# Fitting a nanobody to a helix and loop on a tail terminator

How does a binder grip a surface where charged side chains sit beside residues with almost no side chain at all? This site on the tail terminator from Cohnella combines a glutamate-bearing helix with a loop containing proline and glycine. Glutamates are costly to pull out of water, prolines offer small nonpolar surfaces, and glycine leaves little to hold except backbone.

Target sequence: MTTIFEVREAVIGTIGEAFPGMPILAEEIPQEQARPFFFVKDLPVVHSRIMGRRYVRSHSYEVQYFPSSIEGANQEILDVAERLTELLEQIRLGSGNLRGKGMRFETVEGVLRFMVTTDIHVFKTKEPVPLMGSASFKERVE

Starting nanobody (VHH): QVQLVESGGGLVQAGGSLRLSCAASGSTLSNYNVGWYRQAPGKQRELVAAITRRGSTNYADSVKGRFTLSRDNAKNTVYLQMNSLKPEDTAVYYCNVWYGTSYWGQGTQVTVSS

A model of the two together, with the target as the first chain:
């Protein structure tokens, strides 16, 4: 089963491959962090039952970009936002891909805040046991 | 916590070479992306070279072909080989690592005389 950590690592890794040498933080921003850099914020994971044993686990992220200069960085921010939009349509996870969707962005106090969601489809199955069933957990990536 | 110690800086004549070392303790460097930054007096800190956890390297245009970044996992150390040094390479050089958060060393001075 694909873990919450693995999905986050896939998002961070996908960005890192497209922006070589760019720091990507996810836990805390040190006081004197050199620009430019990314900070990837985890948003709440949402579990939704679709039908029967079929569930969707939605992973959402806020990708923050701190541009090279504090002032006058609008073009830099827009260029990054366009690159993230194209890039995050396919989020590499092992030998496969997750689909990024629901993308939107805004600029707040000179920092790009880029939103993306990716879904993991999960199907709970019963394990075969004599006369008594038990559920097993299966996931399906779209 | 990761602690980083840079070494190998010093005074060198233009055209010379230095090798900077960044030794880590408290964690395994192979789990981190590593970057070398430099800061000249009165200037902003700038990225010089980086190596990702997967081993991909990136260099600033001003140092391409002259500087080489390498990683020695057995010694938990990253090196920056600096060849054909120029006076404009004079700066304090900082090691930086990031994965989740970022850690910085205290820096090592490199001075290139003409």
């Amino acid at each position: 089963m694909t873990t919450i950590f693995e999905v986050r690592e896939a998002v961070i890794g996908t960005i890192g491959e497209a922006f070589p040498g760019m720091p990507i933080l996810a836990e805390e921003i040190p006081q004197e962090q050199a620009r430019p850099f990314f900070f990837v914020k985890d948003l709440p994971v949402v579990h939704s039952r679709i039908m029967g044993r079929r569930y969707v686990r939605s992973h959402s992220y806020e990708v923050q970009y701190f541009p090279s200069s504090i002032e006058g960085a609008n073009q830099e921010i827009l260029d990054v936002a366009e690159r993230l939009t194209e890039l995050l349509e396919q989020i590499r996870l092992g030998s496969g891909n997750l689909r990024g969707k629901g993308m939107r962005f805004e600029t707040v106090e000179g920092v790009l805040r880029f939103m993306v969601t990716t879904d993991i489809h999960v199907f709970k199955t019963k394990e075969p046991v004599p006369l008594m069933g038990s559920a097993s957990f299966k996931e399906r990536v779209e | 916590q990761v602690q980083l110690v840079e070494s190998g800086g010093g005074l060198v004549q233009a055209g010379g070479s230095l090798r900077l070392s960044c030794a880590a303790s408290g964690s395994t460097l192979s789990n981190y992306n590593v970057g070398w930054y430099r800061q000249a007096p009165g200037k902003q800190r700038e990225l010089v070279a980086a190596i990702t956890r997967r081993g991909s390297t990136n260099y600033a245009d001003s140092v391409k072909g002259r500087f080489t970044l390498s990683r020695d996992n057995a010694k938990n150390t990253v090196y920056l080989q600096m060849n054909s040094l120029k006076p404009e390479d004079t700066a304090v050089y900082y090691c930086n690592v990031w994965y989740g958060t970022s850690y910085w060393g205290q820096g090592t001075q490199v001075t290139v005389s003409s």

All structures and outcomes here were computed, with each effect derived by comparing predicted interfaces rather than by measurement. A script chose the replacements, making each on the best design so far, which is called the template. Residues are numbered sequentially along each chain, not by an antibody scheme.

## CDR2 beside the target loop

N58D, applied to the starting nanobody, yielded a tighter predicted binder and became the template. This CDR2 position rested against the target's P20 both as asparagine and as aspartate. The replacement added a negative charge with little change in shape, but the unchanged contact did not explain the gain.

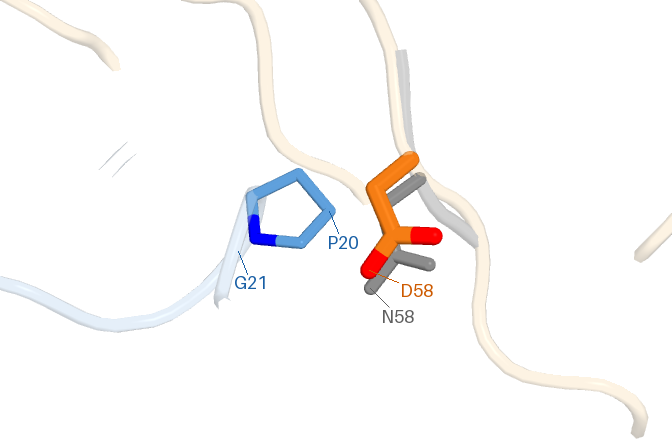
N58D beside the target's P20 and G21, with the old side chain in gray, the new one in orange and target residues in blue. Here and below, any dashes link polar atoms that lie close in one sampled model; a bond that most other predictions lack is treated as absent in the text.

## CDR3 between helix and loop

The Y99F variant, set against the template, was predicted to be a much weaker binder. The binder's Y99, in CDR3, had lain against E9 on the target helix and hydrogen-bonded to it. Phenylalanine keeps the ring but lacks the hydroxyl, and the complex could no longer be modelled with confidence. Losing that bond may have mattered in this particular template, and tyrosine stayed.

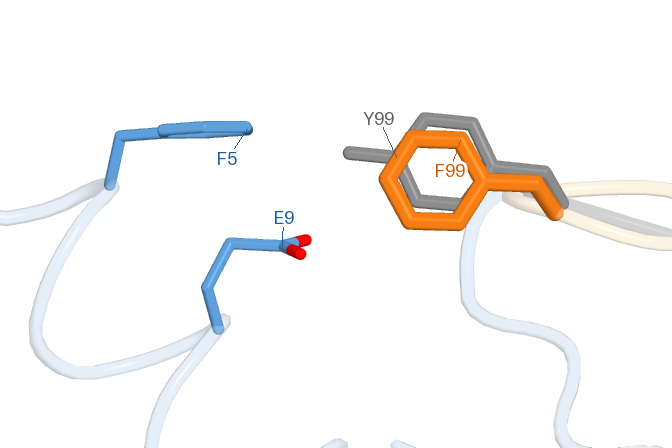
Y99F with the target's F5 and E9.

The predicted interface for N96M was better than the template's, and the replacement was kept. Asparagine at this CDR3 position had only grazed the target's P23 and Q33, whereas methionine settled against P23. A flexible, nonpolar side chain plausibly suits a proline ring better than an amide does. The gain came even though the binder's S102 lost its packing against the target's L25 and P30.

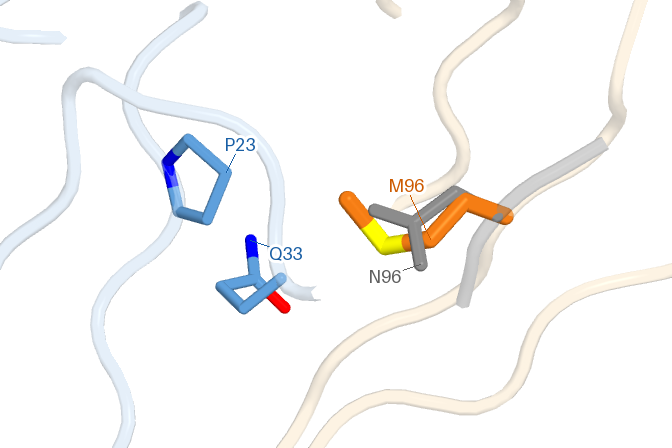
N96M with the target's P23 and Q33.

Y99W gave a far looser predicted binder and was dropped. The tyrosine's packing and hydrogen bond with the target's E9 gave way to a complex with no reliable placement. Tryptophan is also aromatic, but its double ring may have been too bulky for the space beside the helix.

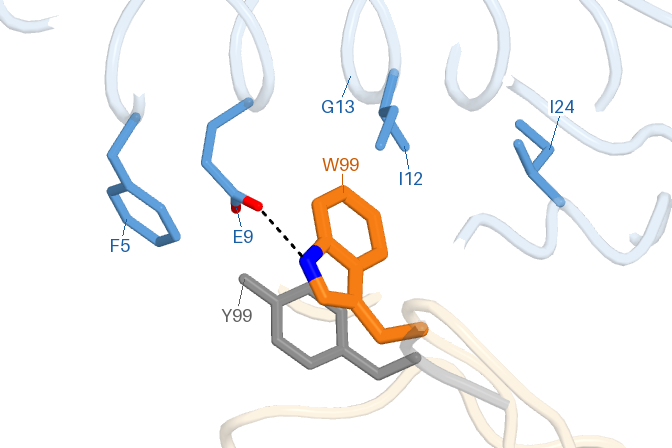
Y99W with the target's F5, E9, I12, G13 and I24.

Set against the template, the T101R variant was a roughly equivalent binder in the prediction, so threonine remained. The binder's T101, in CDR3, had packed against the target's E28 and hydrogen-bonded to its backbone. Arginine lay along both E27 and E28 and formed salt bridges with them. Those pairings brought no clear benefit, perhaps because exposed charges are already well served by water, and ordering a long side chain has a cost.

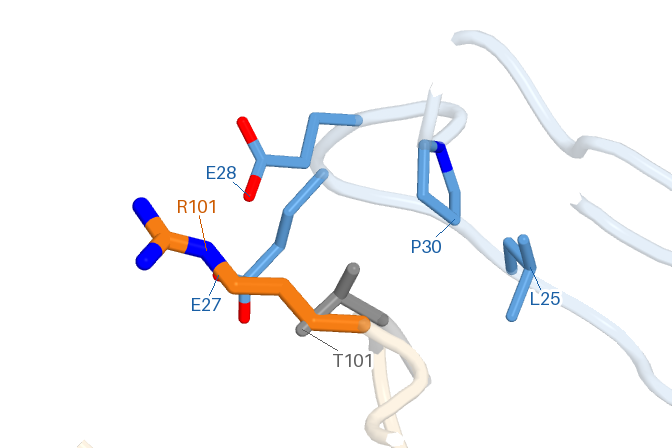
T101R with the target's L25, E27, E28 and P30.

For T101S, the modelled interface was much worse than the template's. Serine hydrogen-bonded to the target's E27 but gave up both of threonine's contacts with E28, and over in CDR2 the binder's R54 lost its salt bridge to the target's E17. Threonine and arginine both had enough carbon to pack against this part of the loop, which suggests that a polar contact alone was insufficient.

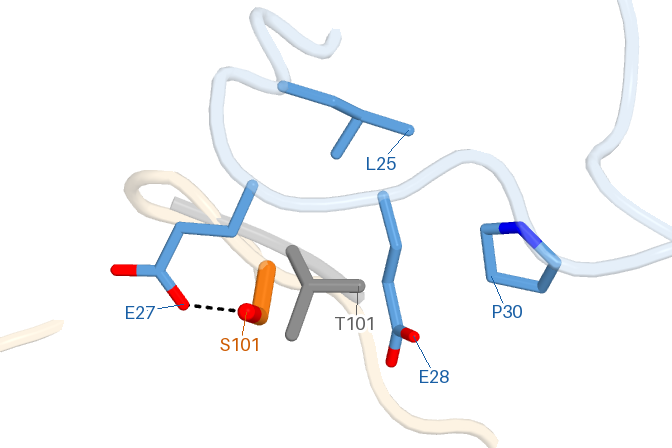
T101S with the target's L25, E27, E28 and P30.

Y99L yielded a binder expected to be far looser than the template. Leucine removed both the ring and the hydroxyl that tyrosine had presented to the target's E9, and no dependable complex emerged. A shorter, branched side chain may be a poor substitute for a flat ring against this helix.

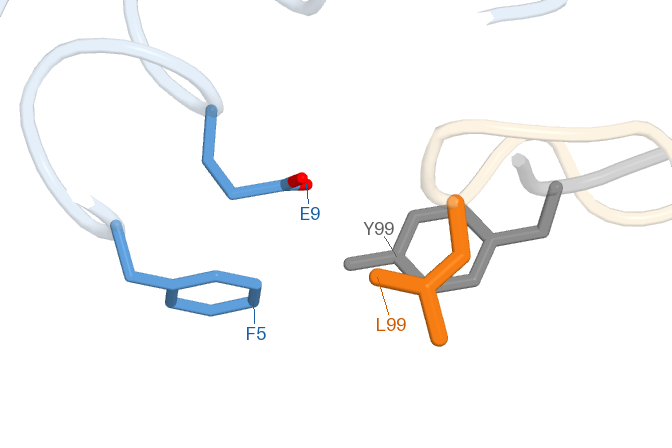
Y99L with the target's F5 and E9.

The S102T variant was also a much weaker predicted binder than the template. The binder's S102, in CDR3, had hydrogen-bonded to Q33 in the target loop. Threonine retains a hydroxyl, yet the model could not place this variant confidently. Its extra methyl group might have crowded the contact or altered the shape of CDR3, and serine was retained.

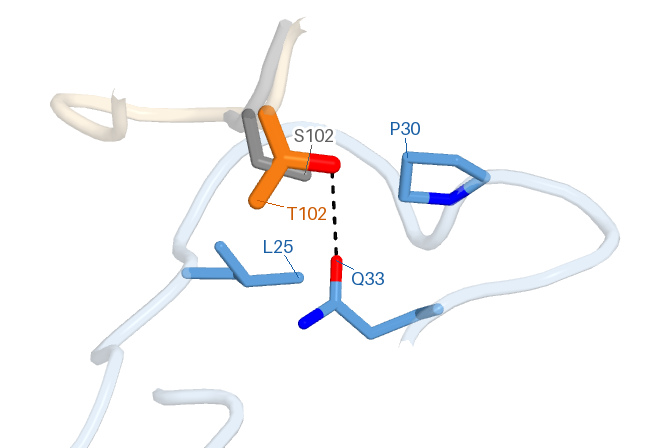
S102T with the target's L25, P30 and Q33.

## Around P20 and G21

The computed interface for D58E was about equal to the template's, which kept its aspartate. By this stage the binder's D58 lay against the target's G21. The longer glutamate touched both P20 and G21, but the binder's T52 lost its own contact with P20. With the charge unchanged, one contact seems simply to have been traded for another.

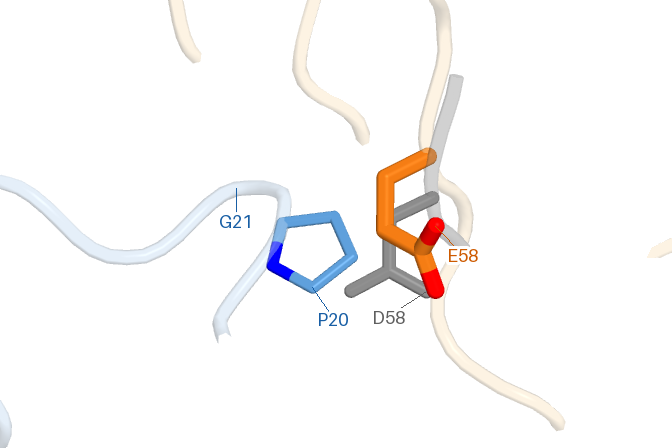
D58E with the target's P20 and G21.

## The face of the helix

Y99F, applied to the template that now carried M96, yielded a tighter predicted binder and was carried forward. Phenylalanine gave up the hydrogen bond to the target's E9 but packed more broadly along the helix, against E9, I12 and G13. Glycine leaves an open patch on a helix, which a flat ring can cover.

Other contacts moved too. The binder's N33, in CDR1, gained a hydrogen bond to the backbone of the target's G16, and its T52 began to pack against and hydrogen-bond with E17. Meanwhile the binder's R54 lost its salt bridge to E17, its Y37 left A34, and its D58 left G21.

The same replacement had fared very badly earlier, and the two templates differed only by N96M. Methionine may have supported a seating in which the hydroxyl was dispensable. A replacement's value can depend on the rest of the binder.

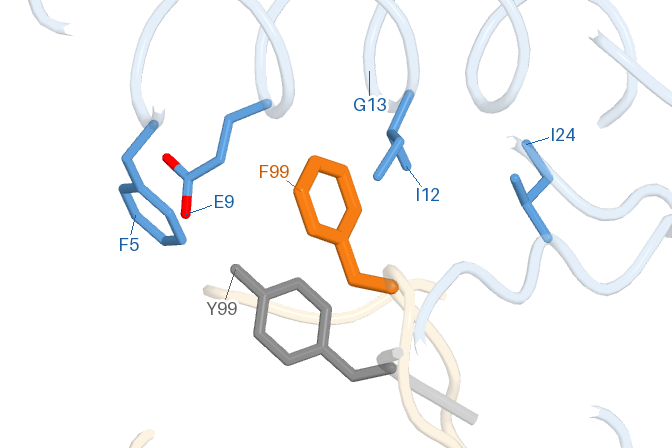
Y99F with the target's F5, E9, I12, G13 and I24.

## CDR2 where the helix meets the loop

The R54Y variant was predicted to bind far more weakly than the template. The binder's R54 had made a backbone hydrogen bond to the target's E17 and packed against E17 and R92, despite sharing the latter's positive charge. Tyrosine would remove that repulsion, but it left no trustworthy model of the complex. Arginine's flexibility, or its charge near an acidic helix, may have mattered more.

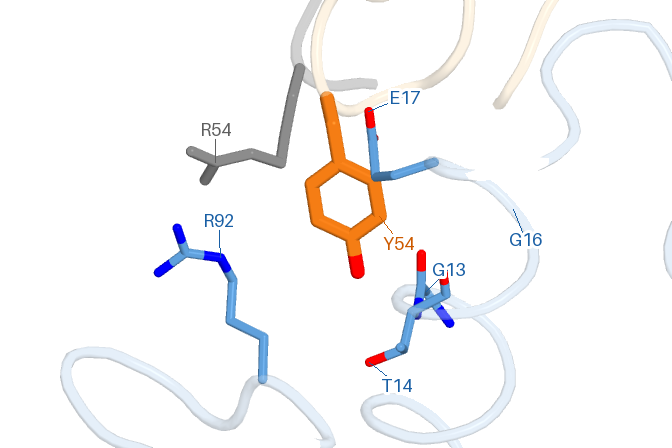
R54Y laid onto the earlier design's pose, with the target's G13, T14, G16, E17 and R92.

With A50G, the predicted interface was much worse than the template's. The binder's A50, in CDR2, had only brushed the target's P20 and G21, yet removing its methyl group left the docking uncertain. Such light contacts hardly explain the loss, though glycine may have made this part of the nanobody too flexible.

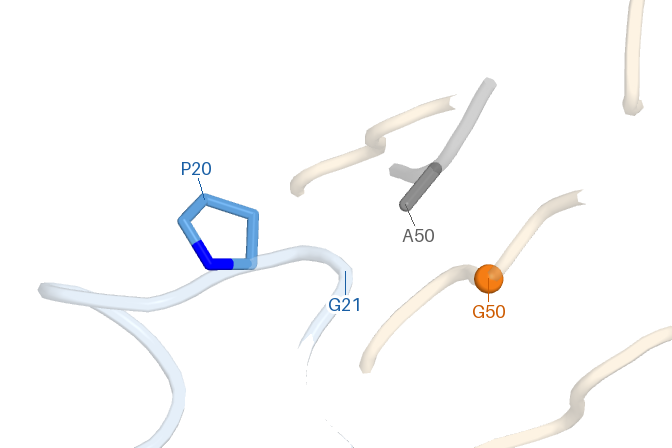
A50G with the target's P20 and G21.

T57S produced a far looser binder in the model. Threonine at this CDR2 position had made only glancing contact with the target's P20, and the serine variant had no convincing bound arrangement. The contacts did not account for this. Threonine's branched side chain may have helped hold CDR2 in shape.

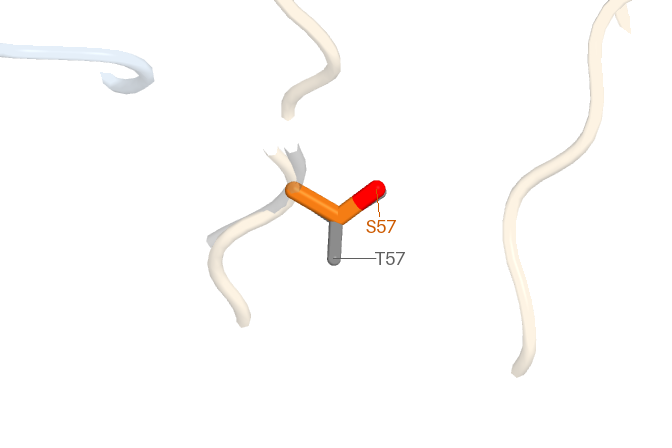
T57S laid onto the earlier design's pose, with no target residue close enough to be drawn.

Against the template, the T52L variant was a much weaker predicted binder. The binder's T52, in CDR2, had hydrogen-bonded to the target's E17 while packing against E17 and P20. Leucine is larger and cannot make that bond, and its complex could not be predicted reliably. Either crowding or a nonpolar group beside the glutamate could have been responsible.

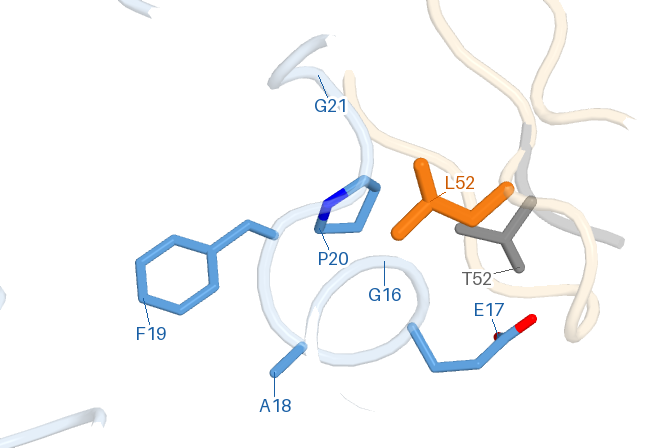
T52L laid onto the earlier design's pose, with the target's G16, E17, A18, F19, P20 and G21.

The modelled interface for T52S was better than the template's, and serine was adopted. It preserved the hydrogen bond to the target's E17 and the packing against E17 and P20. Around it, the binder's N33 gained a hydrogen bond to the backbone of P20, its S56 came to rest on P20, and its W98 met G21. Shedding the methyl group apparently let the surfaces close up. Together with the leucine result, this pointed to a position suited to a small side chain with a hydroxyl.

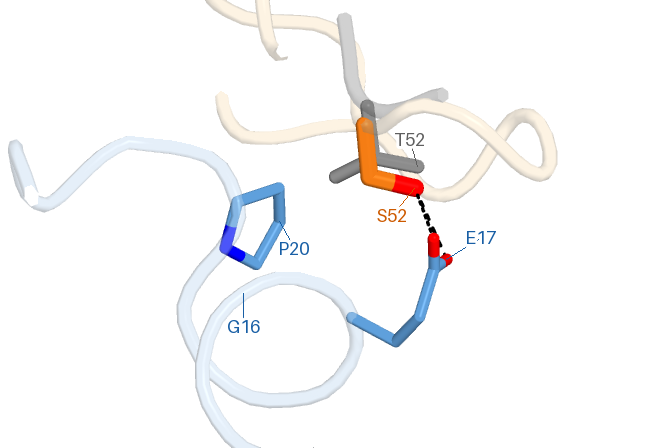
T52S with the target's G16, E17 and P20.

## Close contacts along the target loop

G100L yielded a much looser predicted binder, so glycine stayed. The binder's G100, in CDR3, had made backbone-to-backbone hydrogen bonds with the target's I24, A26 and E27. Leucine kept those with A26 and E27 and packed against E27, but the bond to I24 disappeared and the nanobody shifted.

In the new position, the binder's Y37 reached the target's A34, its T101 bonded to the backbone of E28, and its S102 bonded to Q33. However, its N33 lost the bonds to G16 and P20, and its S52 lost the bond to E17. Making room for a side chain seems to have pulled CDR1 and CDR2 from their partners.

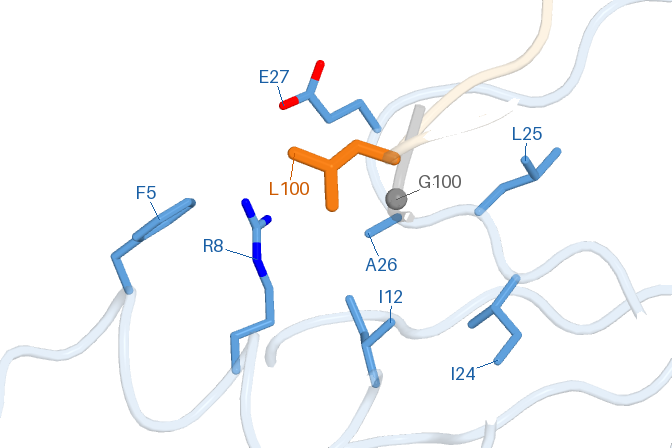
G100L with the target's F5, R8, I12, I24, L25, A26 and E27.

The A50L variant was expected to bind far more weakly than the template and was set aside. Where the binder's alanine had just skimmed the target's P20 and G21, leucine offered more bulk, but no confident complex resulted. Since glycine had also fared badly, alanine may have supplied enough structure without crowding the target loop.

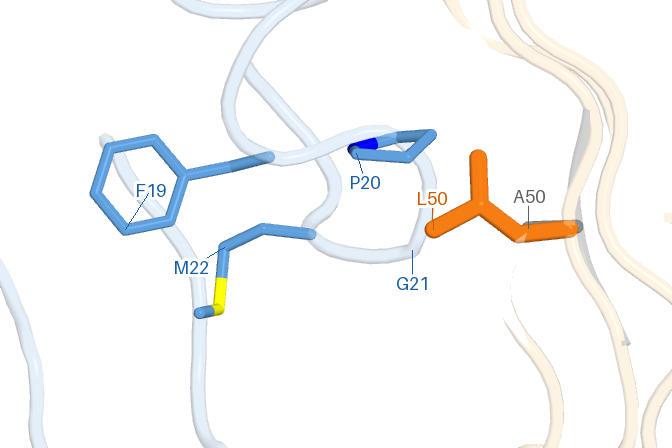
A50L laid onto the earlier design's pose, with the target's F19, P20, G21 and M22.

## What this target wants from a binder

The best design combined N58D, N96M, Y99F and T52S. Its predicted binding was far better than the starting nanobody's, and its interface was modelled with confidence.

Final nanobody: QVQLVESGGGLVQAGGSLRLSCAASGSTLSNYNVGWYRQAPGKQRELVAAISRRGSTDYADSVKGRFTLSRDNAKNTVYLQMNSLKPEDTAVYYCMVWFGTSYWGQGTQVTVSS

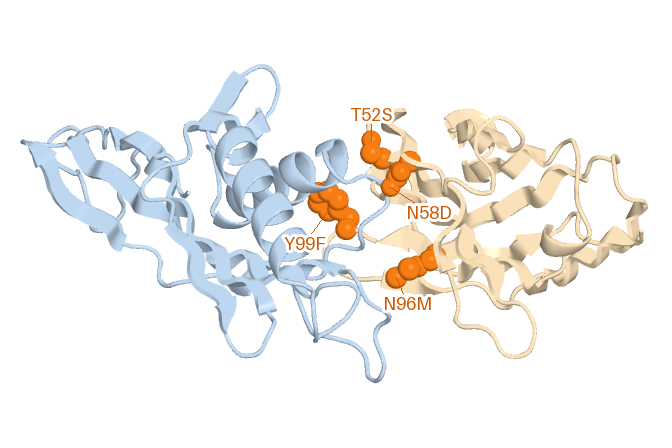
The whole final complex, with the target in pale blue, the binder in pale orange and the side chains that differ from the start as orange spheres.

The predictions favored a close fit to the target's backbone and small nonpolar surfaces. In CDR3, that meant methionine at 96 against the target's P23 and, with that methionine present, phenylalanine at 99 across E9, I12 and G13. Glycine at 100 allowed backbone pairing with I24, A26 and E27, while position 101 favored enough side chain to pack against the loop, as threonine or arginine did. The binder's W98 covered the target from G21 to I24 and bonded to the backbone of M22, and its framework L47 touched G21, although neither was varied.

In CDR2, the predictions favored a small hydroxyl-bearing residue at 52, facing the target's E17 and P20, and arginine over tyrosine at 54. The backbones of the binder's R53 and R54 also held E17, its S56 rested on P20, and its N33 bonded to the backbones of G16 and P20. Either acidic residue served at 58, though the contacts did not show why.

The predictions argued against extra bulk at binder positions 50, 52, 100 and 102, against tryptophan or leucine at 99, and against trimming A50, T57 or T101. Added salt bridges to the target's E27 and E28 brought no clear gain, and even residues that scarcely touched the target could be costly to change.